Shaping a nanobody against a mycobacterial STAS domain protein

The target is a STAS domain-containing protein from Mycobacteriaceae, and the chain used here may be just one domain of it.

Target sequence: MTFRRPRTRRRHRDRARFVCRVEHSTTIVAVRGDIDGSNAYDLLQEARGRTVIRHAPLILDLTAVTFLGADGLRTLLAISRRHASTAPPWIVVPGRAASRLLQIGDTARQIPTAESVHEALTILFWDDLVNG

The binder is a 114-residue nanobody, numbered sequentially along the chain rather than by an antibody scheme.

Starting sequence: QVQLVESGGGLVQAGGSLRLSCAASGSSSNFHYVGWYRQAPGKQRELVAAIFLDRKPRYADSVKGRFTLSRDNAKNTVYLQMNSLKPEDTAVYYCNVRNRDRYWGQGTQVTVSS

Folding the sequences together gives this model.
Amino acid sequence: MTFRRPRTRRRHRDRARFVCRVEHSTTIVAVRGDIDGSNAYDLLQEARGRTVIRHAPLILDLTAVTFLGADGLRTLLAISRRHASTAPPWIVVPGRAASRLLQIGDTARQIPTAESVHEALTILFWDDLVNG
Amino acid sequence: QVQLVESGGGLVQAGGSLRLSCAASGSSSNFHYVGWYRQAPGKQRELVAAIFLDRKPRYADSVKGRFTLSRDNAKNTVYLQMNSLKPEDTAVYYCNVRNRDRYWGQGTQVTVSS
């Protein structure tokens, strides 16, 4: 557990970086660092921007996330509930930290997941039709 | 864990029909991905039909119009209706499902004779 004192730049907002790229018409949003109450809303807005506003499939890559707090989990659940009423599809690649929280908090398995970005792309685009 | 039991394979003449079933047992029934794969001897495994979440089923071009994938979430079962079967459809057919973990069935043989 780490104590962190406030700074003039609101250091909590610098706890995570969001990097976007596009592969096969799918947006991949990669997150590095910690997701907590200070930045969970930013995660929601990225997902909404990609799936609702830009109408594009989304892979949320959390493999470089070191901490996912309760607000992060609530955000993922909110995206999942809203996504069931909208297209295009989305999928989460949780990594170690997010996988542990999902096992505890998403017992109904509402959040769609894959084990890697490659697998997520396969699920979304059938790139695995010729490979097993 | 989840266990998959495939059934409905067998020997059928060209032009005939078969219905494959894949029943999942275990505590998890919320599968986000359901797919049918097939593998002929000496060939690579190929995806035949799939459903992701609640979207429309998708099909490989080679089976489109002849095969229909459906699911019954109440029975935790997935079906592949195969009509107008051809000798080239001969293969072992595998059910694949995923929630957070991926599960495969053991396969069921489909043989289409001319």

The site lies toward the target's C-terminus. It combines an exposed loop from Ala108 to Ala114, a hydrophobic patch around Pro89, Ile91, Ile123 and Leu124, and the nearby Leu102, Asp106, Glu119 and Trp126. Initially the nanobody's CDR1 lies along the loop, CDR2 covers the patch, and an arginine-rich CDR3 reaches the two acidic residues.

Every structure and every verdict on binding here comes from computation, not experiment. Each round makes one swap in the template, meaning the best design so far, and is judged against it.

Round 1. Swapping the nanobody's Arg100 to Ala in CDR3 has a negative predicted effect. The arginine lies against the target's Leu102, Arg109 and Thr113 and engages Asp106 through both a salt bridge and a backbone hydrogen bond. With alanine, the model cannot place the nanobody reliably. A methyl group probably leaves too much of this surface uncovered.

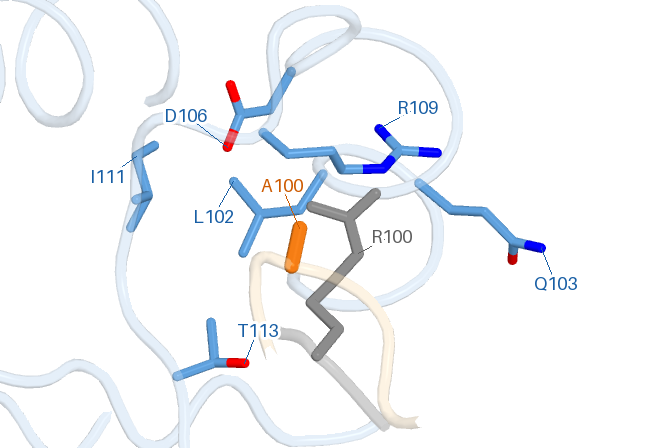
Arg100 to Ala near the target's Leu102, Asp106, Arg109 and Thr113, with the old side chain in gray, the new one in orange and target residues in blue. In every panel, a dashed line is a polar contact in that particular model; some don't hold up in repeat predictions, and the text doesn't count them.

Round 2. With Arg58 to Gly in CDR2, the predicted effect is neutral, and the template stays. Arg58 hydrogen-bonds to the backbone of the target's Ile123 and Leu124 and leans on Trp126, whereas glycine only grazes Trp126 and Val130. The nanobody's Asn99 also loses its hydrogen bond to the target's Arg109. Meanwhile its Arg55 picks up a salt bridge to Asp127 and contact with Asn131, which may offset the losses.

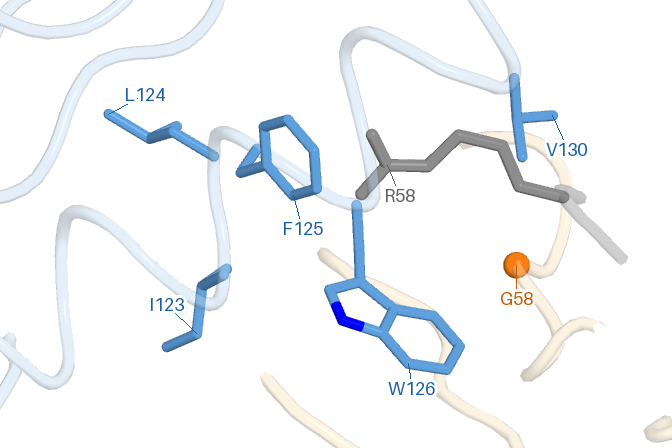
Arg58 to Gly, shown with the target's Ile123, Leu124, Trp126 and Val130.

Round 3. The variant carrying Arg98 to Phe in CDR3 is predicted to bind worse. Arg98 hydrogen-bonds to the backbone of the target's Thr113, touches Ala114 and pairs with Glu119. Phenylalanine yields no trustworthy arrangement to inspect, but a rigid ring with neither charge nor hydrogen-bond donor seems a poor match for this polar spot.

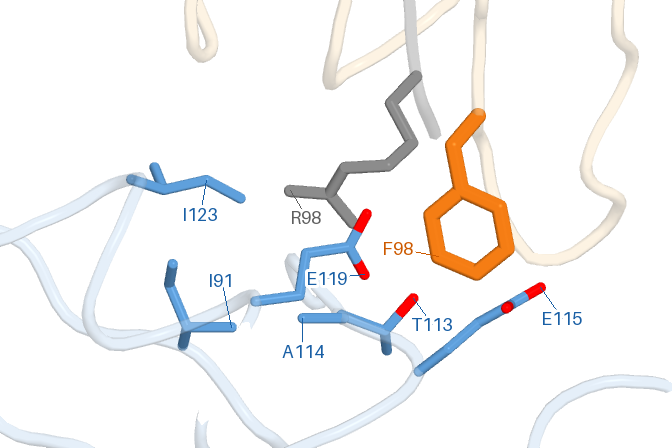
Arg98 to Phe, with the target's Thr113, Ala114 and Glu119 nearby.

Round 4. For Arg58 to Ile, the predicted effect is negative. Isoleucine cannot reproduce the nanobody arginine's hydrogen bonds to the target's Ile123 and Leu124, and the modelled complex becomes uncertain. Since glycine is tolerated, those bonds cannot be the whole story. Perhaps a branched, greasy side chain obstructs a place where glycine simply leaves room.

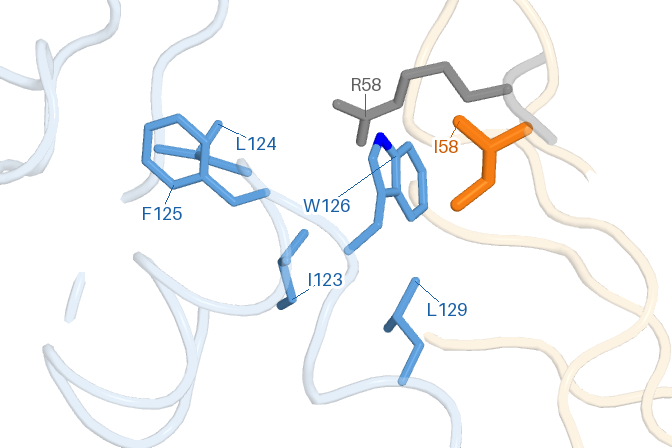
Arg58 to Ile beside the target's Ile123, Leu124 and Trp126.

Round 5. Changing Arg100 to Glu also gives a nanobody that is predicted to bind worse. No dependable binding geometry emerges to replace the arginine's contacts. An acid might pair with the target's Arg109, but it would also face Asp106 and the hydrophobic Leu102, which plausibly costs more than it gains.

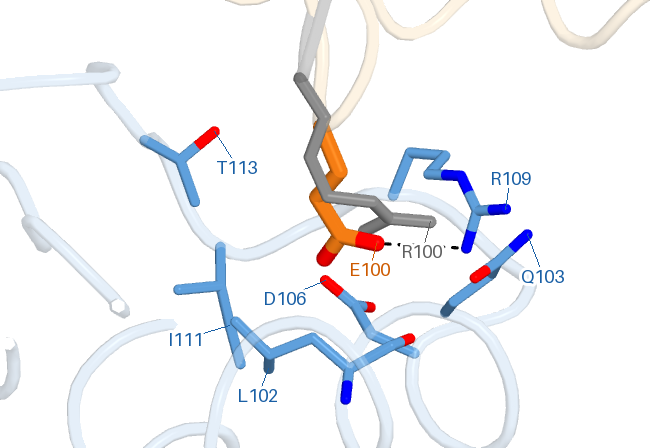
Arg100 to Glu among the target's Leu102, Asp106, Arg109 and Thr113.

Round 6. Arg100 to Met has a positive predicted effect and becomes the template. Methionine keeps the contacts with the target's Leu102, Arg109 and Thr113 and adds Ser99 and Gln103. The bonds to Asp106 go, as does the hydrogen bond from the nanobody's Asn99 to Arg109, but so does the awkward closeness of two positive charges. Taken with alanine and glutamate, this suggests that the position rewards a long, flexible, nonpolar chain more than a salt bridge.

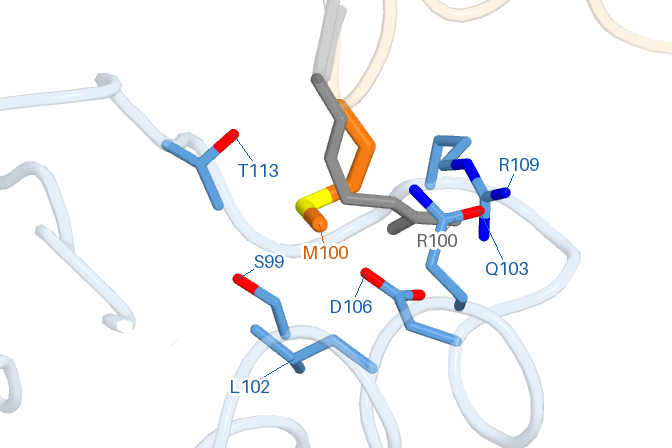
Arg100 to Met, surrounded by the target's Ser99, Leu102, Gln103, Asp106, Arg109 and Thr113.

Round 7. After Leu53 to Phe in CDR2, the design is predicted to bind worse. Both side chains rest on the target's Pro112, so the larger ring finds no new partner. The contacts do not explain the decline.

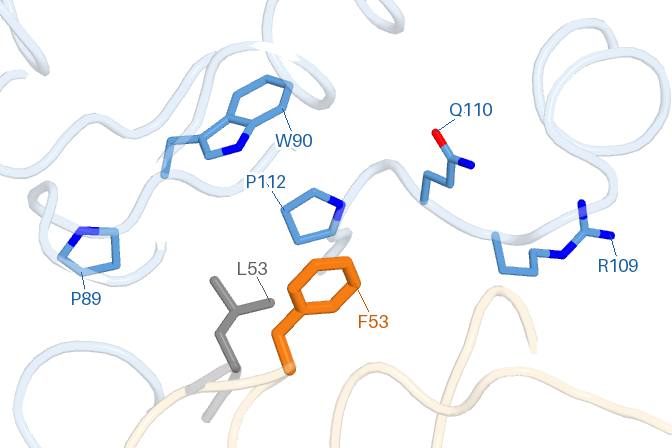
Leu53 to Phe next to the target's Pro112 and Pro89.

Round 8. Asn30 to Thr in CDR1 leaves predicted binding about the same and is not kept. Asparagine hydrogen-bonds to the backbone of the target's Ala108 and Arg109, while threonine makes no lasting contact. The nanobody's neighboring Ser29 comes to lie against Arg109 instead, so this edge of the interface appears adaptable.

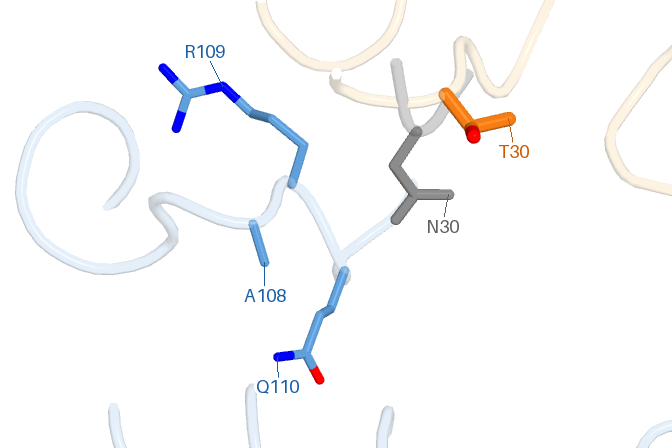
Asn30 to Thr alongside the target's Ala108, Arg109 and Gln110.

Round 9. With Tyr33 to Phe in CDR1, the nanobody is predicted to bind better, and the swap is carried forward. Tyrosine sits against the target's Ile123, which phenylalanine only brushes. Elsewhere, the nanobody's Leu53 gains contact with Pro89, and its Asn99 loses a backbone hydrogen bond to Thr113. Shedding a hydroxyl beside a hydrophobic patch may help, though the contacts give no clear reason for the gain.

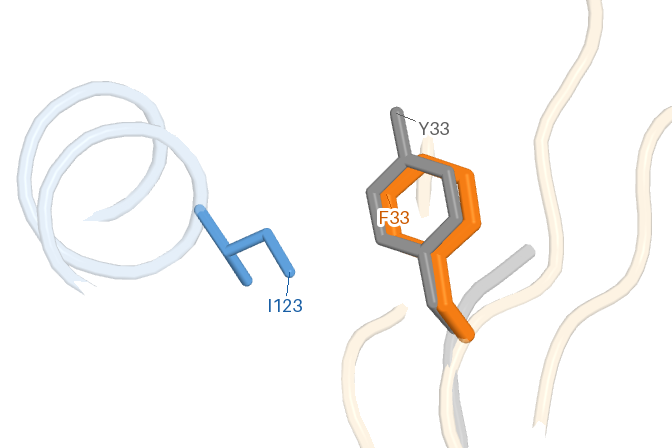
Tyr33 to Phe beside the target's Ile123.

Round 10. The predicted effect of Arg102 to Gly in CDR3 is negative. In the current template this arginine forms salt bridges with the target's Glu115 and Glu119, and glycine holds on to nothing. Other contacts shuffle: the nanobody's Arg98 reaches Glu115, His32 reaches Gln110 and Asn99 regains its bond to Thr113, while Asn30 and Leu53 lose packing. These shifts apparently cannot replace a positive charge facing an acidic patch.

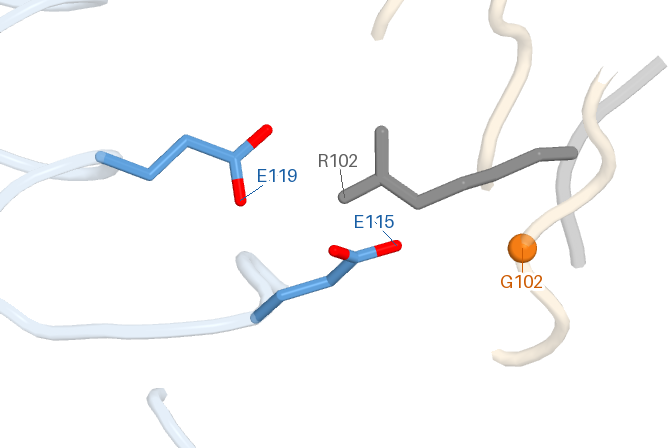
Arg102 to Gly opposite the target's Glu115 and Glu119.

Round 11. Arg55 to Tyr in CDR2 is predicted to bind better and joins the template. Arginine merely lies against the target's Pro89, whereas tyrosine keeps that contact and hydrogen-bonds to the backbone of Ala87. The nanobody's Phe52 also gains Pro112 as Leu53 lets go of Pro89. Aromatic rings sit well on proline, and the hydroxyl probably fixes this one in place.

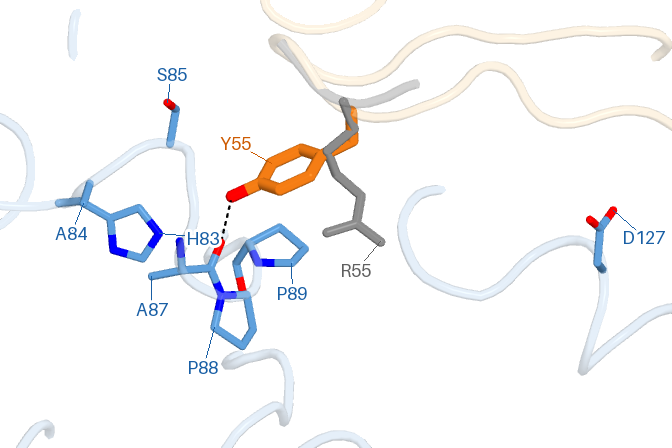
Arg55 to Tyr by the target's His83, Ala87, Pro88 and Pro89.

Round 12. Taking Tyr55 to Phe has a negative predicted effect. Without the hydroxyl, the bond to the target's Ala87 disappears, and the ring leaves Pro89 for the target's Pro57. Because only the hydroxyl differs, this is good support for its role as an anchor. The same chemical change helps at the nanobody's position 33, where tyrosine has no hydrogen bond to the target to lose.

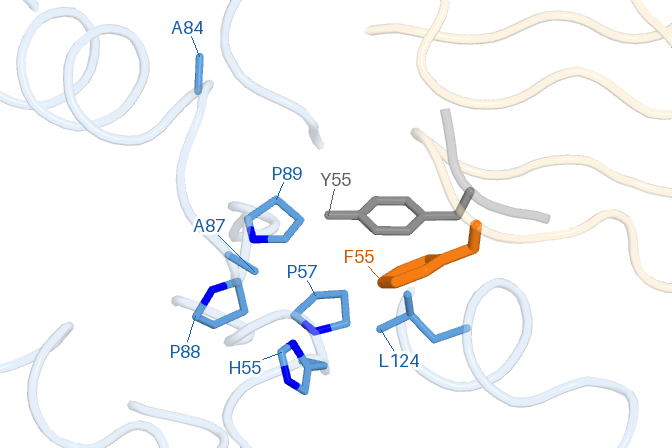
Tyr55 to Phe, drawn with the target's Pro57, Ala87, Pro88 and Pro89.

Round 13. Met100 to Trp in CDR3 is predicted to bind far worse. Tryptophan touches everything methionine does, namely the target's Ser99, Leu102, Gln103, Arg109 and Thr113, and reaches Pro94 too. The contacts alone therefore do not account for the drop. The rigid indole may be too bulky for a space to which methionine can mold itself.

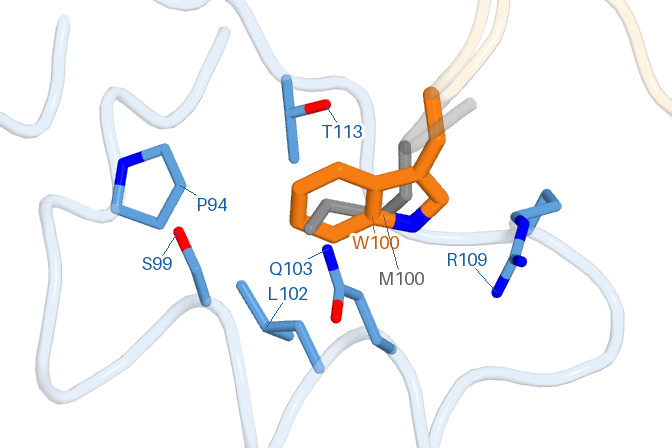
Met100 to Trp amid the target's Pro94, Ser99, Leu102, Gln103, Arg109 and Thr113.

Round 14. For Arg98 to Lys, the predicted effect is positive, making this the new template. By now the arginine's only steady interaction is its salt bridge to the target's Glu119. Lysine trades that for hydrogen bonds to the backbone and side chain of Thr113, which its compact amino group may suit better.

Farther away, the nanobody's Ala50 takes over from Ala60 against Trp126, Arg58 pairs with Asp127, and Asp61 makes a backbone hydrogen bond to Asn131, while Arg102 releases Glu115. Some of the gain may thus come from a reseating of the whole nanobody.

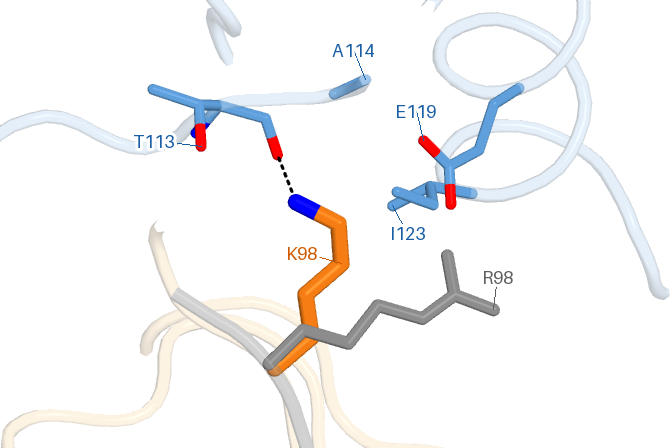
Arg98 to Lys close to the target's Thr113, Ala114 and Glu119.

Round 15. Asn99 to Thr in CDR3 has a strongly negative predicted effect. Both residues touch the target's Arg109, but the backbone hydrogen bond to Thr113, present again in this template, is lost. The nanobody's His32 gains contact with Arg109, while Ala50 leaves Trp126 and Asp61 leaves Asn131. That backbone bond also vanishes in round 9 without a net penalty, so the likelier cause is a broader shift, perhaps because branched threonine reshapes the loop.

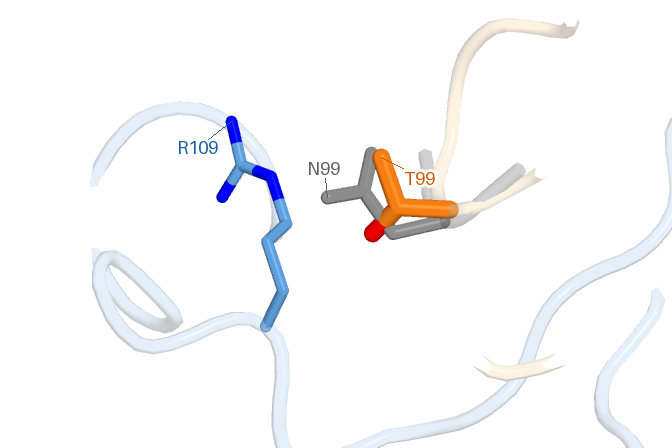
Asn99 to Thr next to the target's Arg109.

The best design overall is the template from round 14, carrying Tyr33 to Phe, Arg55 to Tyr, Arg98 to Lys and Arg100 to Met. It is predicted to bind far better than the starting nanobody, and its interface is modelled with confidence.

Final sequence: QVQLVESGGGLVQAGGSLRLSCAASGSSSNFHFVGWYRQAPGKQRELVAAIFLDYKPRYADSVKGRFTLSRDNAKNTVYLQMNSLKPEDTAVYYCNVKNMDRYWGQGTQVTVSS

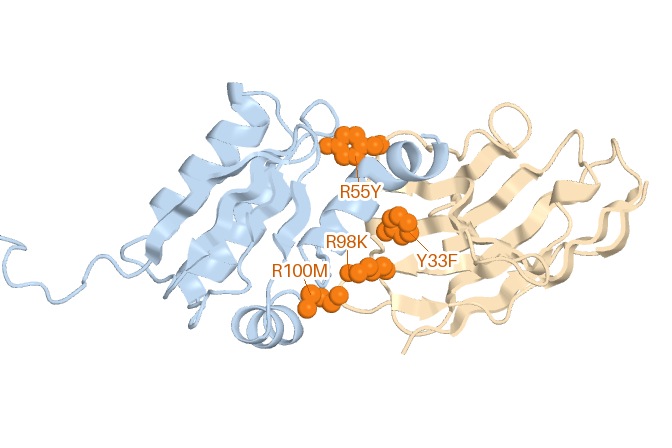
The whole final complex, with the target in pale blue, the nanobody in pale orange and the side chains that differ from the start as orange spheres.

Against this target, the predictions favor a CDR3 with a flexible, nonpolar Met100 over the target's Leu102, Lys98 donating hydrogen bonds to Thr113, Asn99 between them, and Arg102 facing Glu119. On the hydrophobic patch they favor the nanobody's Phe33 near Ile123, Leu53 on Pro112, and Tyr55 on Pro89, with its hydroxyl available to the target's backbone. The nanobody's Phe52 covers that patch and His32 grips the Arg109 loop, though neither is tested by a swap. Its Asn30 and Arg58 make hydrogen bonds yet tolerate threonine and glycine, respectively.

The predictions disfavor tiny, acidic or very bulky side chains at nanobody position 100, phenylalanine at 53, 55 or 98, the branched isoleucine at 58 and threonine at 99, and stripping the side chain from 102. Throughout, a side chain that fits its space and satisfies nearby polar groups tends to fare better in the models than one that is simply larger.